Student: A lone phenylalanine stands out at this site on 2-amino-4-hydroxy-6-hydroxymethyldihydropteridine diphosphokinase, a folate-pathway enzyme from Vibrio. How does a 63-residue minibinder fit around it?

The target is: MNRVYLGLGSNIEPLKHCVQAIVAIKAVSSAVRCSTAYQSDAVGFDGPRFVNLVVEMETELSLEQVATFCRELEFTLGRPELAEKNQNRSIDIDILLFNDLISNTPSIPRADIHQFAFVLLPMYELAPNLVIPGTVTSISQLWEQRQHQLLVQQPITPIQLDC

The starting binder is: NEEEEEEEEFREELIEELEKLAEKFKKKINFESAKKYLKALREILKYPSPEEQIKKAKEFLSQ

The two are predicted to dock like this:
Amino acid sequence: MNRVYLGLGSNIEPLKHCVQAIVAIKAVSSAVRCSTAYQSDAVGFDGPRFVNLVVEMETELSLEQVATFCRELEFTLGRPELAEKNQNRSIDIDILLFNDLISNTPSIPRADIHQFAFVLLPMYELAPNLVIPGTVTSISQLWEQRQHQLLVQQPITPIQLDC
Amino acid sequence: NEEEEEEEEFREELIEELEKLAEKFKKKINFESAKKYLKALREILKYPSPEEQIKKAKEFLSQ
């Protein structure tokens, strides 16, 4: 049984696509917990606002199998190539953590945990006491250190999304 | 408007049917079950309307 944290993001019908992704994740999980979902403005281009959240899953799937599942789910929900050219996304699903694994391919722990309020705050909600693999820093310590800077630079707003 | 509310109601009904389908496949958590769910979802999403997607999802549930 593996504990996996997945980062979800969408700015094309984001509530629809996030919920469909969560339902698919539940199909391969013995347990699922979702963070609050957060809305933020698109950065670097004109586009619809993004919705992001983190999903904690418990699964028997291996890292390779989870990665394949996520890629196939993105393809199943994602259309067309033009949306990806514009950095608009039906759904983006990233593996943030896989147990205590440290990997370079894929990069795990994923750097997004340190870089984005819409990843770190969700992680804080789900797993505040988790020590980030390869460090001595817990998620709660990281959030307390980074929250003011991140939230000033990256305003986010909670939005209702049923898990 | 009524068309938007009706479309949203169909979208909510589709999610309910997809949740039932996910629970059906969840009986054994393995990669084969994952692939079966994604295959079913791709077949359902080929239809352009949520109403048709609901009909297809119900067909899978009855198997």

Tutor: The structures and binding outcomes here are all computational estimates, and none has been measured. That phenylalanine is F69, on a helical surface that also carries A24, A27, E72, L73 and T76. From the binder's second helix, A34 and L38 meet F69, F31 lies against target L61, Q65 and T68, and Y37 covers target A24 and A27. Its first helix runs along target V19, Q20, V23 and A27.

Student: Are the binder swaps I29M and A34G together likely to strengthen binding?

Tutor: Yes, likely, and this variant becomes the current lead. In the binder's loop, I29 rests on target V28 and S30, whereas methionine lies against S29. In the second helix, glycine gives up most of alanine's contact with target V28 and F69. Binder F31 now reaches F69, while I15 leaves target Q20. Removing the methyl may let the two rings meet, but neither swap can take sole credit.

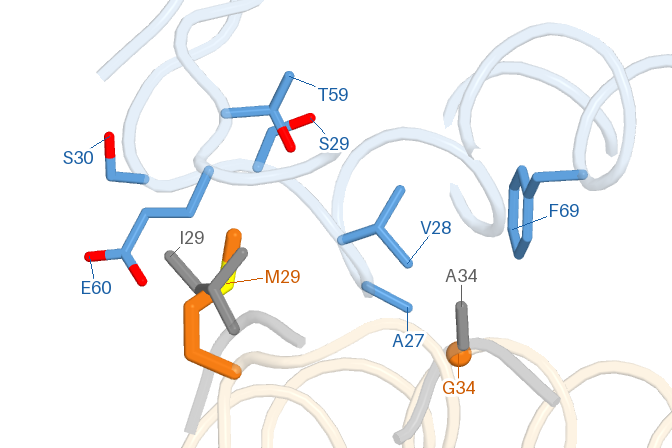
I29M and A34G near target V28, S29, S30 and F69, with old side chains gray, new ones orange and target residues blue. Each close-up shows one of several predicted models, with close polar atoms joined by dashes; the text goes by what most predictions agree on, which may be fewer bonds.

Student: I'm tempted to drop L45Q from the panel. Would that mean missing a better binder?

Tutor: No, drop it; predicted binding declines. This second-helix leucine only grazes target Q20, T76 and L77. Glutamine adds a hydrogen bond to the T76 backbone, and binder L18 settles against Q20. Perhaps that bond doesn't repay the cost of drawing a polar amide out of water.

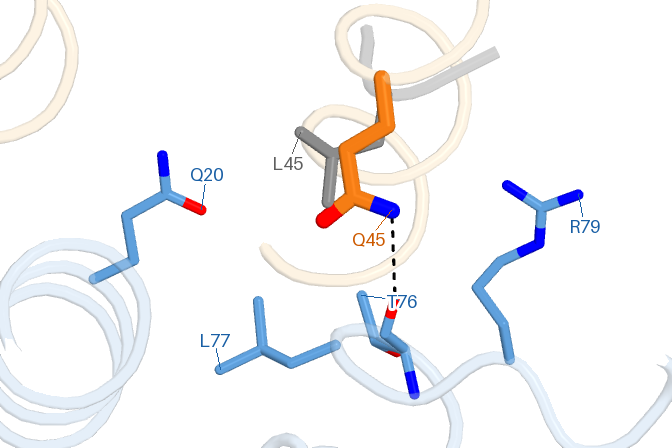
L45Q beside target Q20, T76 and L77.

Student: Say we engineer E19L and M29Q into the binder. Gain, loss, or no real change?

Tutor: No real change is predicted, so the current lead stays. In the first helix, leucine leans on target V23 just as glutamate does. The loop glutamine trades contact with target S29 for S30, hydrogen-bonding to its backbone. Again, a new hydrogen bond brings no evident benefit.

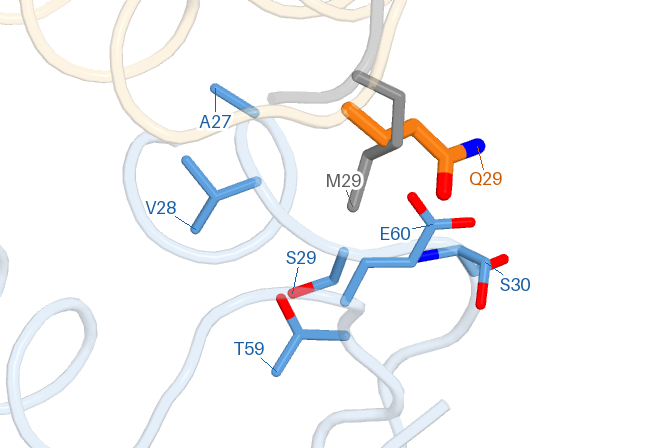
M29Q beside target V28, S29 and S30.

Student: Could K46R cost the binder some of its grip?

Tutor: No, the modelled grip stays as before, and the swap isn't kept. This second-helix lysine has no settled partner. Arginine comes close to target R79, another positive charge, which offers no salt bridge.

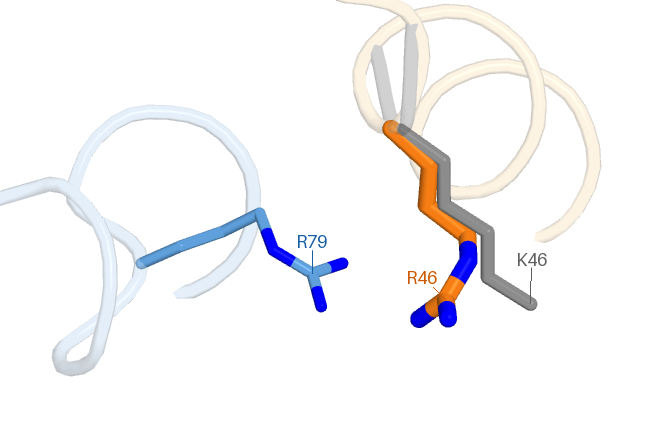
K46R near target R79.

Student: Is N30A with L45P likely to strengthen binding?

Tutor: No, it probably weakens it greatly. Beforehand, loop residue N30 brushes target V28 and L61, and L45 skims Q20, T76 and L77. The variant can't be placed reliably, so its contacts are unknown. Proline lacks the backbone hydrogen a helix needs and is the natural suspect, though its effect isn't isolated.

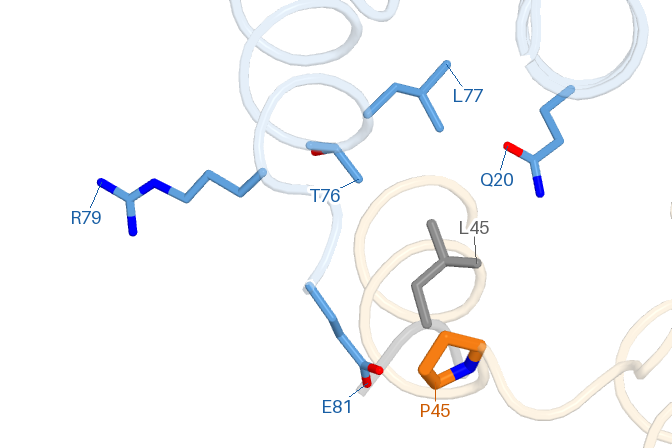
L45P near target Q20, T76 and L77.

Student: If I leave out N30G with K35R, do I miss a better binder?

Tutor: Yes, keep it; it is predicted to bind better and becomes the current lead. Glycine, like asparagine, only brushes target V28 and L61. In the second helix, K35 hardly reaches target F69 and E72, but arginine lies along E72 and forms a salt bridge. That charge pairing plausibly helps, though a more pliable loop could contribute too.

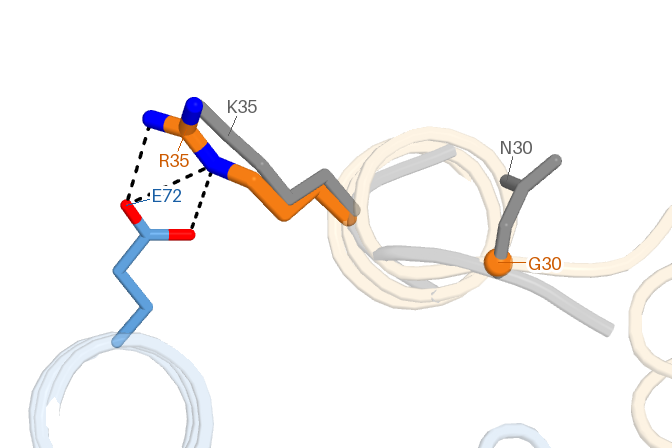
K35R and N30G, with target E72.

Student: Suppose we build in G30F and Y37D. Gain, loss, or no real change?

Tutor: A large predicted loss. No dependable bound arrangement emerges, so the reasons are inference. Aspartate replaces the ring covering target A24 and A27 with a short, charged group ill suited to their methyls. Phenylalanine also adds bulk and restricts a loop position that scarcely meets the target.

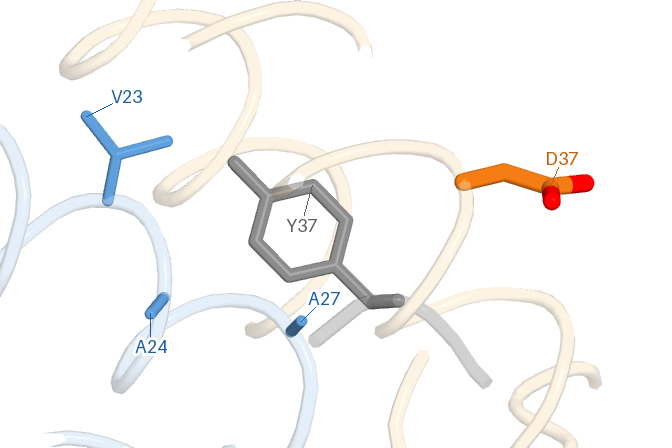
Y37D, laid onto the earlier design's pose, near target V23, A24 and A27.

Student: Could E19F with L38I loosen the binder's hold?

Tutor: Yes, the computed hold loosens sharply. In the current lead, binder E19 rests on target V23 and forms a salt bridge with target K26; phenylalanine touches that lysine but cannot pair with its charge. Isoleucine retains leucine's contacts with target F69, E72 and L73 and adds T76, while binder S33 hydrogen-bonds to the target's A27 backbone. Yet binder F31 loses T68 and F69, and binder A22 loses V23. The lost charge or the altered branching may shift how the helices sit.

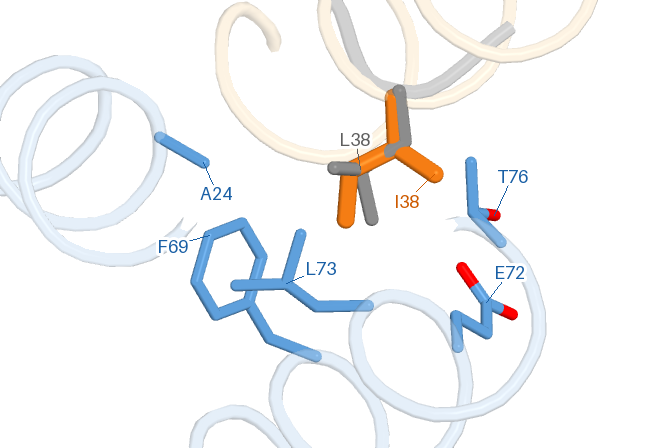
L38I among target F69, E72, L73 and T76.

Student: Are E19K and Y37H likely to improve binding?

Tutor: No, they probably weaken it substantially. Lysine forfeits the salt bridge to target K26 and only skims V23 and C163. Histidine still covers target A24 and A27. Elsewhere, the binder's own K26 lets go of target A27 and the S29 backbone, and F31 parts from target F69. Charge reversal could be responsible, but so could the smaller, more polar ring.

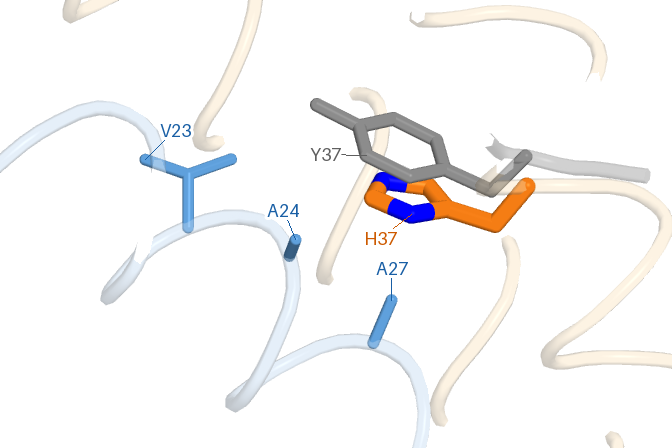
Y37H beside target V23, A24 and A27.

Student: I'm inclined to skip R42H. Would I be passing up a better binder?

Tutor: No, it is expected to bind about the same, and R42 stays. This second-helix arginine lies against target T76 and hydrogen-bonds to it, while histidine hardly reaches it. Those interactions appear dispensable.

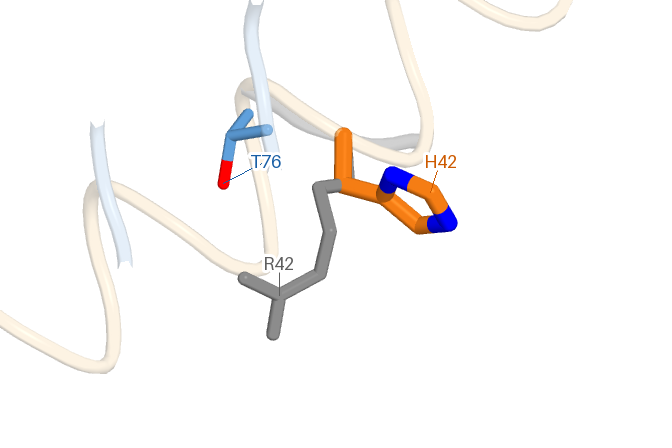
R42H beside target T76.

Student: Say we introduce R11Q. Gain, loss, or neither?

Tutor: Neither, by prediction, so it isn't adopted. In the starting design, this first-helix arginine pairs with target E13, but in the current lead it has no stable contact. Glutamine merely grazes target K16, so there seems little to lose or gain.

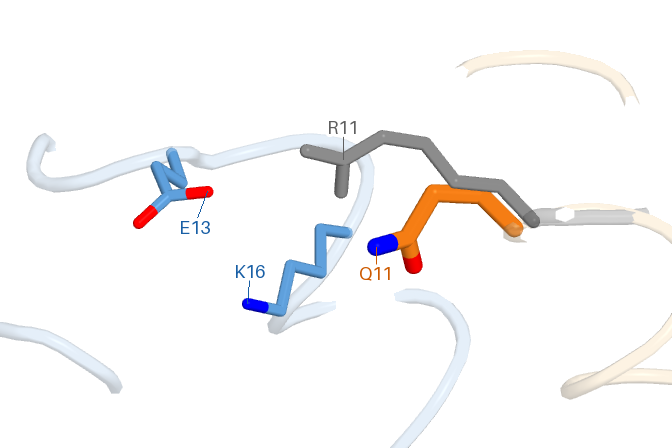
R11Q near target E13 and K16.

Student: Could M29G cost the binder some grip?

Tutor: No, the predicted grip tightens, making this the current lead. By now the methionine only brushes target E60, and glycine has no lasting contact. Binder R35 also stops lying snugly against target E72, though their salt bridge survives. The contacts don't explain the gain; glycine may let the loop turn with less strain.

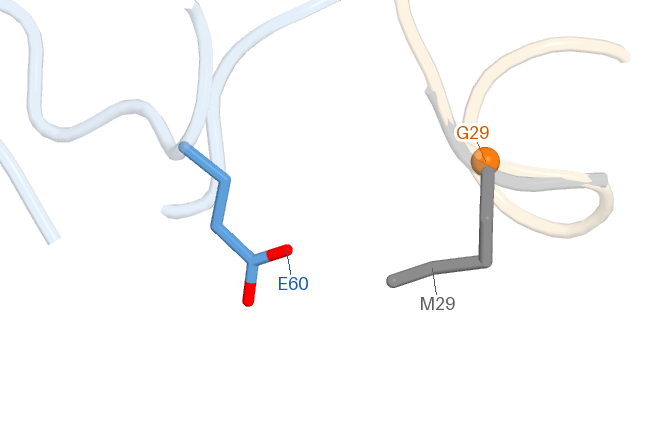
M29G near target E60.

Student: Is A22Y with L38W likely to strengthen binding?

Tutor: No, it probably weakens it severely. Binder A22, in the first helix, fits against target V23 and A27, while L38 nestles among F69, E72 and L73. With both enlarged, there is no trustworthy placement on the target. Big rings plausibly overcrowd these close-fitting spots, though either swap could be the main cause.

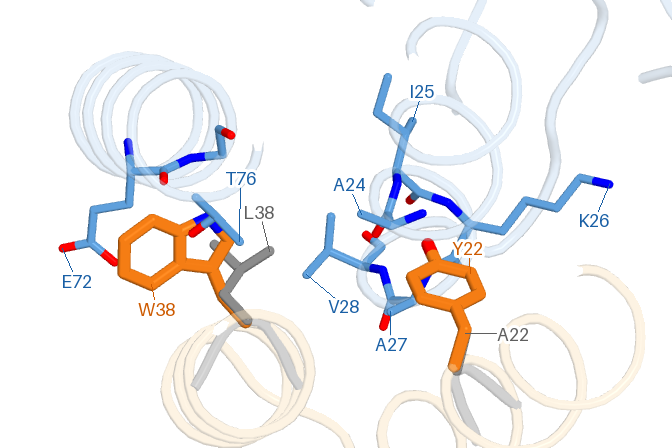
L38W and A22Y, laid onto the earlier design's pose, near target A24, A27, E72 and L73.

Student: Would dropping G34W with Y37M mean missing a better binder?

Tutor: No, drop it; computed binding falls steeply. Where glycine makes little contact, tryptophan presses on target V28, T68, F69 and E72. But binder F31 loses target L61, T68 and F69, suggesting that the new ring displaces it. Methionine also retains only target A24, giving up tyrosine's contact with A27.

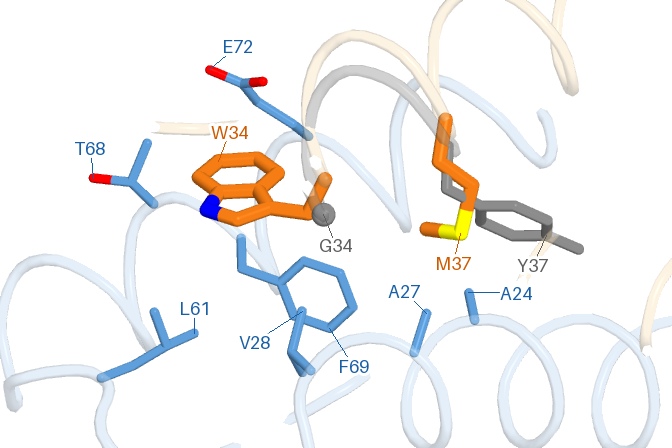
G34W and Y37M among target A24, A27, V28, T68, F69 and E72.

Student: Say we put F25H into the binder. Gain, loss, or no real change?

Tutor: No real change is expected, and the current lead stands. Either ring at this first-helix position only skims target A27. Binder K26 loses its hydrogen bond to the target's S29 backbone, apparently at little cost.

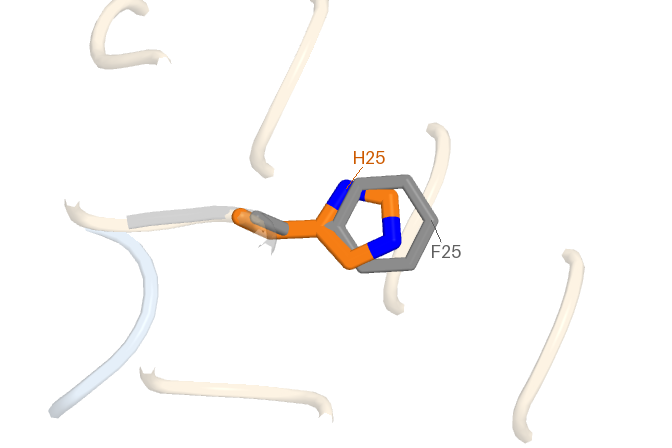
F25H, with no target residue close enough to be drawn.

Student: Could F25H combined with K26R weaken the grip?

Tutor: No, the modelled grip is much as before, and neither swap is kept. Histidine still skims target A27. Arginine retains lysine's contact with A27 and rests against target S29 and S30 in place of the backbone hydrogen bond. Binder E19 also regains a salt bridge with target K26, absent from the current lead, without a clear net benefit.

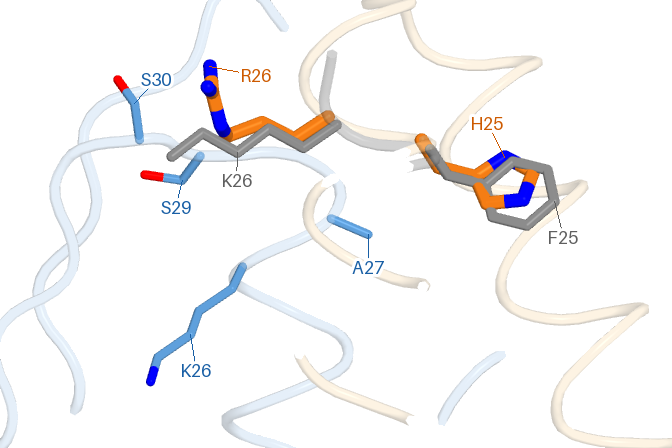
K26R and F25H near target K26, A27, S29 and S30.

Student: Which design comes out best overall?

Tutor: The one carrying I29G, N30G, A34G and K35R relative to the start. It is predicted to bind far better than the starting design, and its interface is modelled with confidence.

Its sequence is: NEEEEEEEEFREELIEELEKLAEKFKKKGGFESGRKYLKALREILKYPSPEEQIKKAKEFLSQ

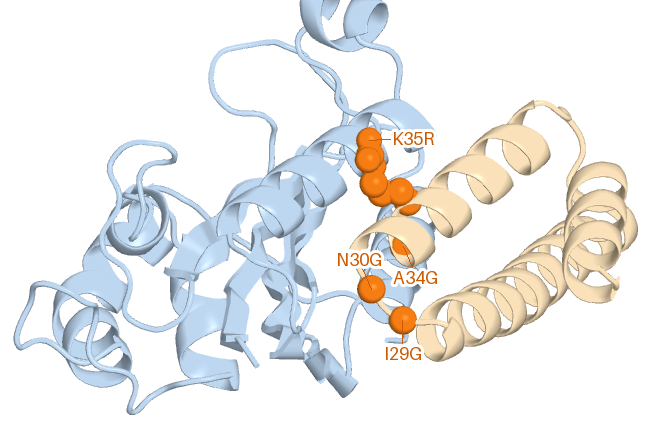
The final complex, with the target pale blue, the binder pale orange and side chains that differ from the start as orange spheres.

Student: So what does this target want from a binder?

Tutor: The predictions favor a largely hydrophobic face on the second helix: an aromatic F31 against target L61, Q65, T68 and F69, a tyrosine at 37 across A24 and A27, leucine 38 against F69, E72 and L73, and leucine 41 on T76. Beside these, a positive R35 pairs with target E72. On the first helix, I15, E19, a small A22 and K26 follow target V19, V23 and A27.

They also favor glycine at binder position 29, the only gain traced to a single swap. Glycines at 30 and 34 belong to improved pairs, and the latter may leave room for F31. Binder positions 11, 25, 26, 42 and 46 tolerate the swaps tried without improving.

They disfavor glutamine at binder position 45. They also argue against proline there, bulky rings at 22, 30, 34 or 38, isoleucine at 38, lysine or phenylalanine at 19, and replacing Y37, though each of those warnings rests on paired swaps. Above all, they favor preserving the close fit around target F69 and A27 over adding contacts that disturb it.